The target is the galactitol-specific phosphotransferase enzyme IIB component from Eubacteriaceae: MKTVLVACGAAVATSTVVAKKIEKIASENGVELKTVQAKASEVAQKAAEIKPDIIVCTCQLEGDVDIPVMNGRSFLTGINLQKTTGELLEILRG

The starting binder is an antibody Fv: VH: QVQLVQSGAEVKKPGASVKVSCKASGYSFTVYPIHWVRQAPGQGLEWMGYINPNWDTAKYAQNFQDRVTMTRDTSISTAYMELSRLRSDDTAVYYCARSDPPFLPGRRVYWGQGTTVTVSS VL: DIVMSQSPSSLSASVGDRVTITCKSSQSIFYKYYKKNRLAWYQQKPGKSPKLLIYWASSRASGVPDRFSGSGSGTDFTLTISSLQPEDFATYYCQQSYSGVTFGQGTKLEIK

Structure prediction before any mutation:
């Protein structure tokens, strides 16, 4: 079971869209995962609590985060989606 | 089989610039920062900064801030470090490194083989 | 900038000896979110890239023999090699990553 922390700037609705897209991709590719959502401002604390395998964020995070951070904008826009999906699956499969 | 392969040795004159490359393979290049560390002959390790390839953003050590530029080309999974206005005391081996987790220190750190830059008149 | 001070600068020892190297940071490097000290120890042999030994002050990196151990908290840290082997003669560096990255000046461990 893999855990993905999904974070977006101010808009909570965008993190839900990204999280659902990631869950669909995982299902289609046989990867067991769950998503947890947070505001970008809460990511450091949330990451320490749940210790996710990856953070997918639509904005740049500041500070030291010891969890891999992926740019999640492709899951919203569809631009470069195939490349971003491949990168996500590579990290989740280990 | 994470690998970081750096460009070859360089000889430069004072006042010139040098650009060292670091080609990454075996992992998702954009997800992990690439750190640059140098070591002058007989001296210790000195951190220069990192590039975050995902957003093409860099953070530099203060004493390099005015002379260093770190960039990347995601299409070829390559990071670059350029140091300008070279001085003789910039003679060093320059390393790129990536950690797991992404920020140093981590459980595992991968190093390039090093690039010797010699600055002499 | 956080200054990392190592002691000693060099030492001579024999195979089988127990060796202790210390590292002191100019301020605490304890990261409260993960409850970890952001301190690492590296080994470096001439002409080679550094090799990570210890991370988070006390955790051994993958493939590192258990004769290497790290301890300490806050500002004072120690690397211990419990029984020196011939391959352990090298230079050792501590490194913080709490605020930027800085390395200690190094400790050269030589065969006696």
């Amino acid at each position: 079971m893999k855990t993905v922390l999904v974070a977006c700037g101010a808009a909570v609705a965008t993190s839900t869209v990204v999280a659902k897209k990631i869950e669909k991709i995982a299902s289609e590719n046989g990867v067991e995962l769950k998503t947890v959502q947070a505001k970008a401002s809460e990511v450091a604390q949330k990451a320490a609590e749940i210790k996710p395998d990856i953070i997918v964020c639509t904005c740049q995070l500041e500070g030291d985060v010891d969890i891999p951070v992926m740019n999640g904008r492709s899951f919203l826009t569809g631009i470069n989606l195939q490349k971003t999906t491949g990168e996500l699956l590579e990290i989740l499969r280990g | 089989q994470v690998q970081l392969v750096q460009s070859g040795a360089e000889v430069k004159k004072p006042g010139a610039s040098v650009k060292v490359s670091c080609k990454a393979s075996g992992y998702s290049f954009t997800v992990y920062p690439i750190h640059w560390v140098r070591q002058a002959p007989g001296q210790g390790l000195e951190w220069m900064g990192y590039i975050n390839p995902n957003w093409d953003t860099a953070k530099y050590a203060q004493n390099f801030q005015d002379r260093v530029t770190m960039t990347r080309d995601t299409s070829i999974s390559t990071a670059y470090m350029e140091l300008s206005r070279l001085r003789s005391d910039d003679t060093a081996v320059y390393y790129c490194a990536r950690s797991d987790p992404p920020f140093l220190p981590g459980r595992r750190v991968y190093w390039g083989q090093g690039t010797t830059v010699t600055v002499s008149s | 900038d956080i200054v990392m001070s190592q002691s000693p600068s060099s030492l001579s020892a024999s195979v089988g000896d127990r060796v202790t190297i210390t590292c002191k940071s100019s301020q605490s490097i304890f990261y409260k979110y993960y409850k970890k000290n952001r301190l690492a120890w590296y080994q470096q042999k001439p002409g080679k890239s550094p090799k990570l030994l210890i991370y988070w002050a006390s955790s051994r990196a993958s493939g590192v023999p258990d004769r290497f151990s790290g301890s300490g908290s806050g500002t004072d840290f120690t690397l211990t090699i419990s029984s020196l082997q011939p391959e352990d003669f090298a230079t050792y560096y501590c490194q913080q990553s709490y605020s930027g990255v800085t390395f200690g000046q190094g400790t050269k461990l030589e065969i006696k």

Binder residues carry H: or L: for the heavy or light chain, target residues have no prefix, and numbering is sequential along each chain. The site centres on a loop bearing Asp64, Asp66 and Pro68 and the following strand, Val69 to Asn71. Around them lie Gln60 and the helices carrying Ala44 to Ala48 and Glu87 to Ile91.

None of these antibodies has been made or assayed, so structures and outcomes alike are computed. Each step starts from the best design so far, called the parent.

Would the antibody bind better or worse after H:S28V? Far better, by prediction. In CDR-H1, serine only grazes Glu87 and Glu90, whereas valine rests against both and reaches Ile91. H:Val31 also gains contact with Val69. A branched hydrocarbon probably suits the isoleucine and the nonpolar stems of the glutamates. This variant becomes the parent.

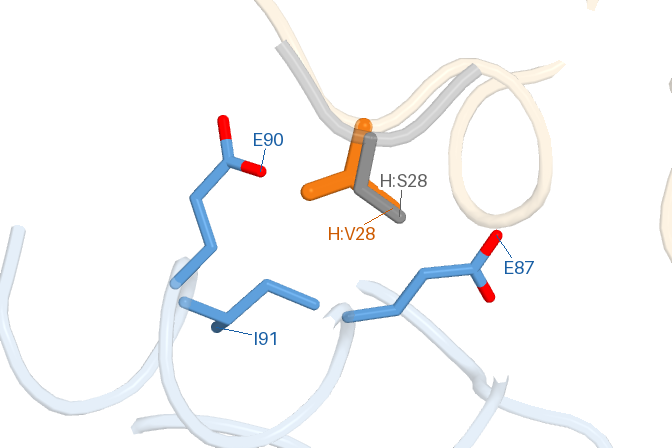
H:S28V is shown with the old side chain in gray, the new in orange, and target residues Glu87, Glu90 and Ile91 in blue. These views use one predicted model apiece and draw its polar contacts as dashes; the discussion ignores those that don't recur across predictions.

Which word fits binding with H:N54V and H:T57Q, stronger or weaker? Neither; it is modelled as about equal. In CDR-H2, H:Val54 still lies against Met70 and Asn71 but cannot make asparagine's hydrogen bonds to the backbone of Val69 and Asn71. H:Gln57 loses threonine's hydrogen bond to Gln60. These bonds may be worth little more than bonds to water. The parent stays.

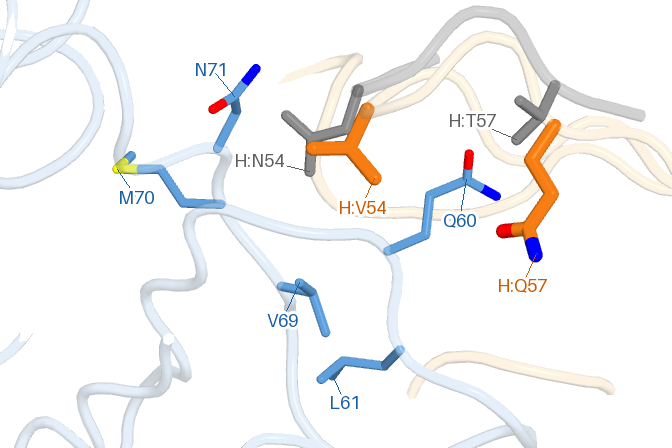
H:N54V and H:T57Q are shown with Gln60, Leu61, Val69, Met70 and Asn71.

What is H:V28G likely to do to binding? Diminish it greatly, the prediction says. Glycine loses Ile91 and hardly reaches the glutamates, while H:Val31 and H:Trp55 both let go of Val69. Removing the side chain probably uncovers the helix and loosens the loop, so valine is kept.

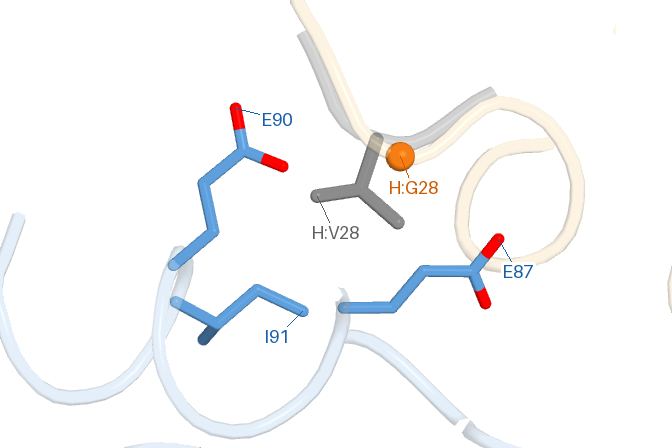
H:V28G is shown with Glu87, Glu90 and Ile91.

Should we worry about pairing H:V28T with H:P102I? Yes, binding is predicted to worsen. Threonine, shaped like valine, keeps Glu87 and Ile91 and hydrogen-bonds to Glu90. In CDR-H3, isoleucine gives up proline's fit against Asp66, Ile67 and Pro68 and merely brushes Val65. That loss looks the likelier cause, though neither substitution is isolated. Both are dropped.

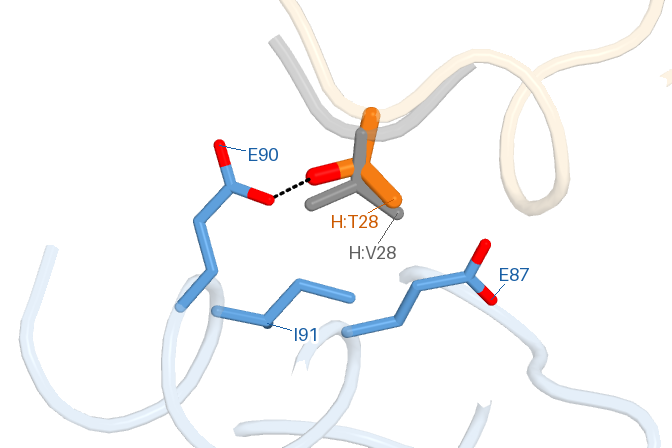
H:V28T is shown with Glu87, Glu90 and Ile91.

Might a variant with H:N54V and H:P102Y bind more poorly? Yes, poorer binding is expected. H:Val54 again lacks the bonds to the target backbone, and H:Tyr102 meets Val69 instead of Asp66 to Pro68. Since H:N54V is tolerated alongside H:T57Q, suspicion falls on replacing proline, whose ring may hold the loop in shape. The parent is unchanged.

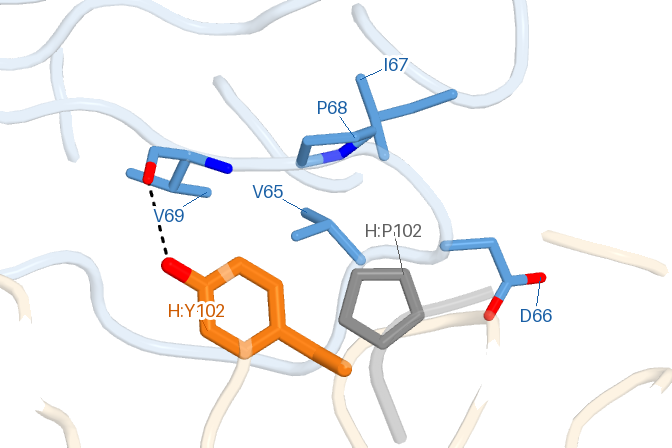
H:P102Y is shown with the target stretch from Val65 to Val69.

Would binding be better or worse after H:W55Y? Worse, according to the model. Tyrosine keeps this CDR-H2 position against Cys59, Gln60 and Asn71, and adds hydrogen bonds to the backbone of Cys57 and Cys59, but loses Val69. Tryptophan's broader ring seems to be worth more than the new bonds, and it stays.

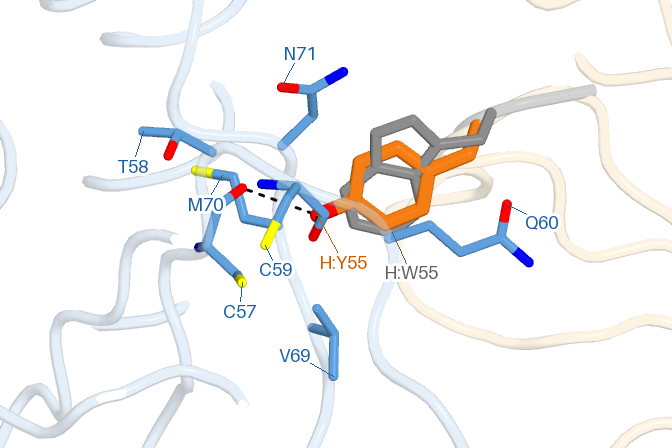
H:W55Y is shown with Cys57 to Gln60 and Val69 to Asn71.

Is binding stronger or weaker with L:W56K? Neither; the prediction is about level. This CDR-L2 tryptophan only skims Asp66, and lysine makes no lasting contact. A positive charge near an acid evidently does not guarantee a salt bridge. The substitution is set aside.

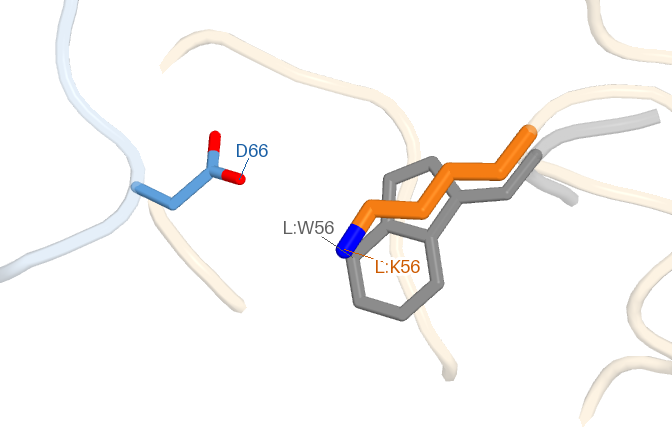
L:W56K is shown with Asp66.

What should we expect H:S99R to do? Enhance predicted binding, and by a wide margin. Neither serine nor arginine at this CDR-H3 position holds a steady target contact, so direct contacts do not explain the gain. Elsewhere, H:Val31 gains Ile54 and a backbone-to-backbone hydrogen bond with Val69, H:Pro101 moves from Asp66 to Pro68, H:Pro102 leaves Pro68, and H:Phe103 leaves Asp64. Arginine may reshape the loops or complement the acidic site from a distance. It joins H:S28V in the parent.

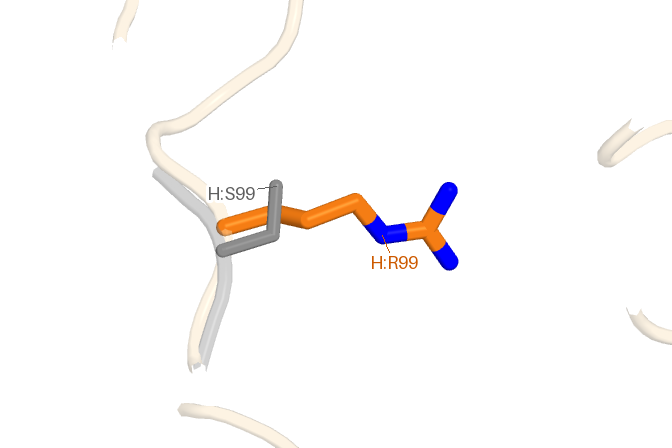
H:S99R is shown with no target residue near enough to draw.

Is L:R38N cause for concern? Yes, computed binding falls. The CDR-L1 arginine forms a salt bridge with Asp66 and a hydrogen bond to the Asp64 backbone, and the shorter, neutral asparagine holds neither. L:Tyr34 also loses its bond to Asp66. H:Arg99 and H:Arg107 pair with that aspartate instead, apparently without making up the loss. L:Arg38 remains.

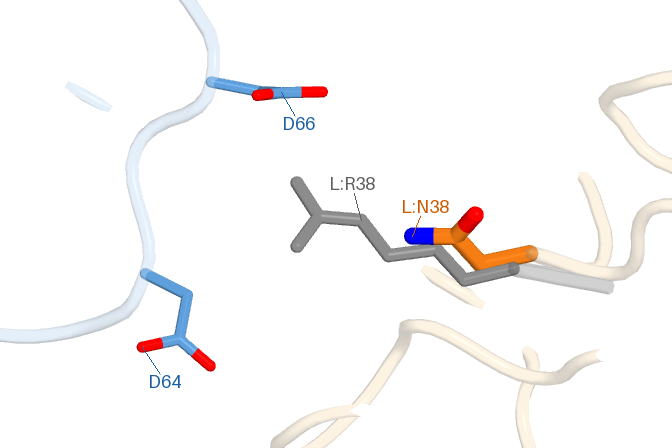
L:R38N is shown with Asp64 and Asp66.

Might H:Y27E together with L:Y34S weaken binding? Yes, far poorer binding is expected. In the parent, H:Tyr27 of CDR-H1 just reaches Glu90, while L:Tyr34 of CDR-L1 lies on Ala48 and hydrogen-bonds to Asp66. The variant cannot be placed reliably on the target, so its contacts are unknown. Repulsion from Glu90 and lost aromatic packing are only guesses. Neither substitution is kept.

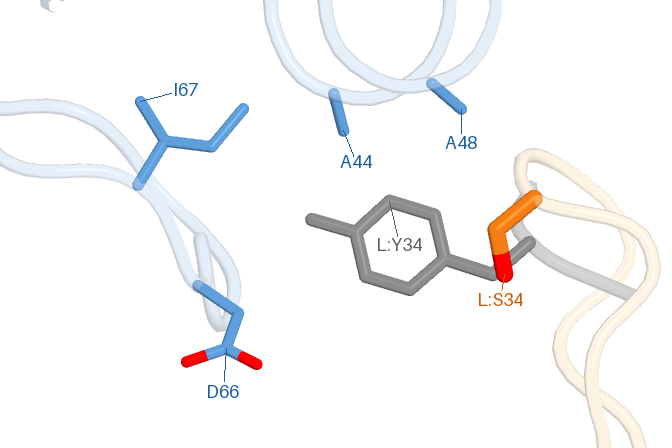
L:Y34S is shown with Ala44, Ala48, Asp66 and Ile67.

Would the antibody fare better or worse with L:Y34L and L:S99K? Worse, as modelled. Leucine preserves the Ala48 contact but has no hydroxyl to offer Asp66. In CDR-L3, serine's faint touch on Asp64 gives way to a lysine with no settled partner, and H:Val31 loses Ile54. The blame cannot be divided, and the parent stands.

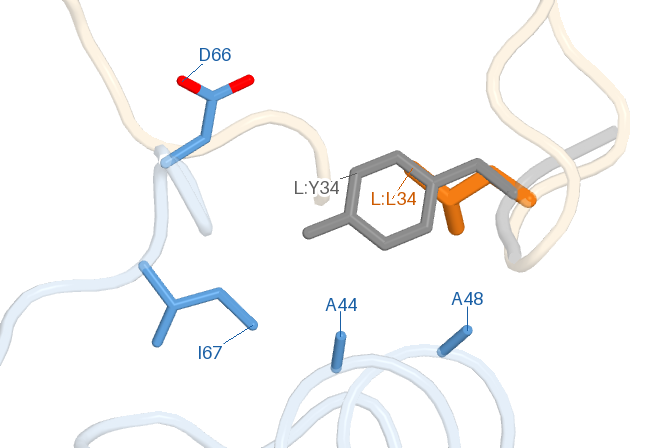
L:Y34L is shown with Ala44, Ala48, Asp66 and Ile67.

Does H:P33A make binding stronger or weaker? Neither; it is computed to be about equal. Neither proline nor alanine at this CDR-H1 position steadily touches the target, and H:Phe103 loses Ile67 at no evident cost. The parent keeps its proline.

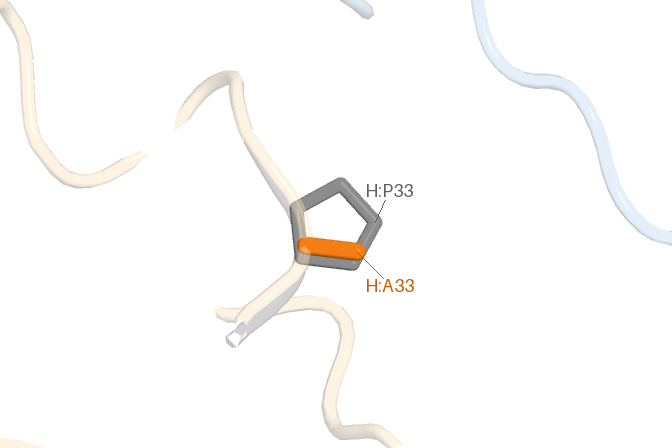
H:P33A is shown with no target residue within drawing range.

What are H:P101W and H:P102H likely to do together? Diminish binding, by prediction. Tryptophan keeps Pro68 and adds Pro52 and Asp53, while histidine keeps Asp66 but loses Ile67. H:Val31 leaves Ile54, and L:Tyr34 loses its bond to Asp66. The extra surface may not repay the lost stiffness of the prolines, so both are retained.

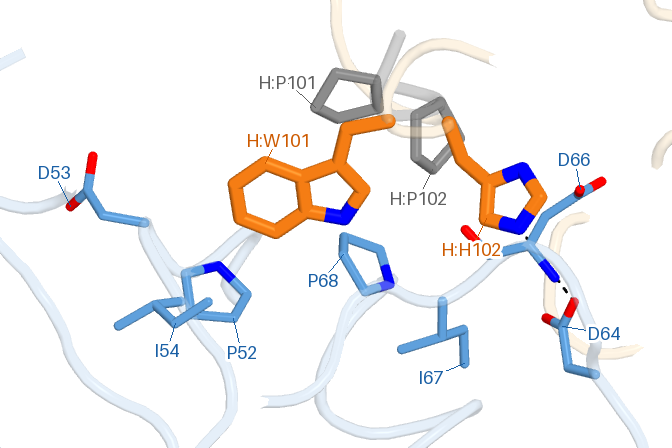
H:P101W and H:P102H are shown with Pro52 to Ile54, Asp64 and Asp66 to Pro68.

Should we worry about combining H:P33A with L:Y31D? No, binding is predicted to improve. H:Ala33 now nestles against Val65, while in CDR-L1 a tyrosine grazing Ala44 becomes an aspartate without steady contact. H:Tyr50 also meets Val65, H:His35 hydrogen-bonds to Asp66, and H:Arg99 lies against that aspartate, as the CDR-H3 prolines release their former partners. Since H:P33A alone is neutral, the gain seems to need L:Y31D, by itself or in partnership, perhaps to let the acidic loop reseat. Both enter the parent.

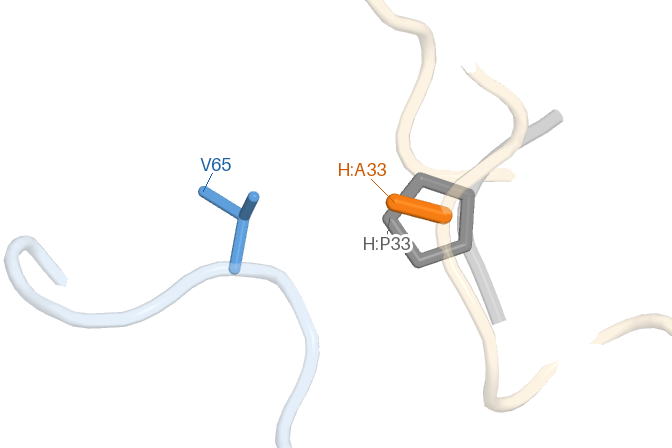
H:P33A is shown with Val65.

Might the H:T57A variant bind more poorly? No; predicted binding is similar. Alanine scarcely reaches Gln60, giving up threonine's packing and hydrogen bond. As the earlier variant with glutamine here suggests, that bond appears dispensable. The parent stays as it is.

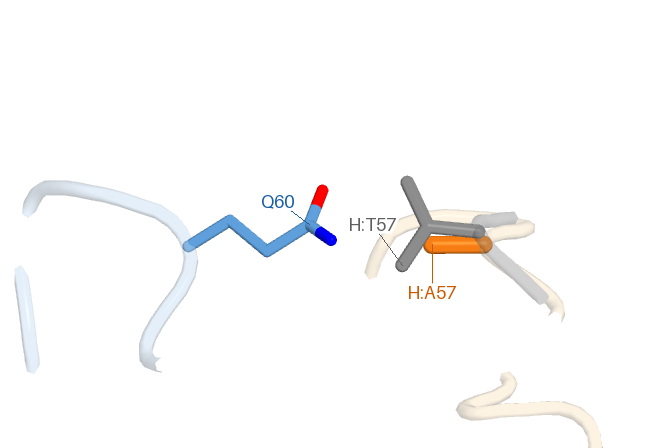
H:T57A is shown with Gln60.

The best design carries H:S28V, H:P33A, H:S99R and L:Y31D, has a confidently modelled interface, and is predicted to bind far better than the start: VH: QVQLVQSGAEVKKPGASVKVSCKASGYVFTVYAIHWVRQAPGQGLEWMGYINPNWDTAKYAQNFQDRVTMTRDTSISTAYMELSRLRSDDTAVYYCARRDPPFLPGRRVYWGQGTTVTVSS VL: DIVMSQSPSSLSASVGDRVTITCKSSQSIFDKYYKKNRLAWYQQKPGKSPKLLIYWASSRASGVPDRFSGSGSGTDFTLTISSLQPEDFATYYCQQSYSGVTFGQGTKLEIK

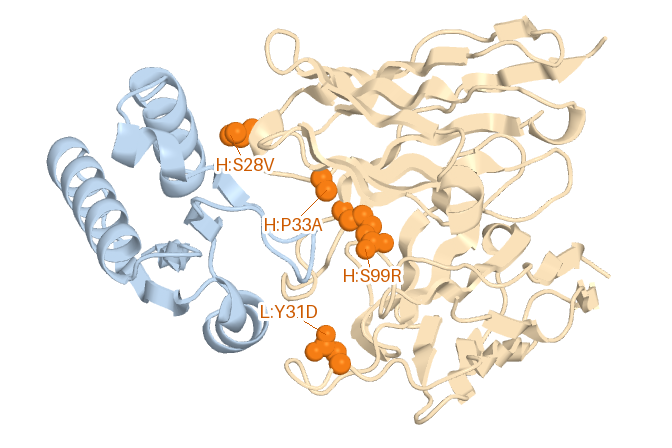
The whole final complex is shown with the target pale blue, the binder pale orange, and side chains that differ from the start as orange spheres.

What, then, does this target want from a binder? The predictions favor nonpolar packing along its helix and strand: a compact, branched H:Val28 against Ile91, H:Val31 over Ile54 and Pro68 to Met70, and the broad ring of H:Trp55 by Cys59 and Asn71. Around the acidic loop they favor arginine, with H:Arg99 and H:Arg107 pairing with Asp66 in the best design, and L:Arg38 with Asp64. They also favor a small H:Ala33 on Val65 when accompanied by L:Asp31. H:Asn54, H:Thr57 and L:Trp56 appear more negotiable.

The predictions argue against glycine or serine in place of H:Val28, tyrosine in place of H:Trp55, and asparagine in place of L:Arg38. Replacing the CDR-H3 prolines or L:Tyr34 also looks unfavorable, although that evidence comes only from paired substitutions.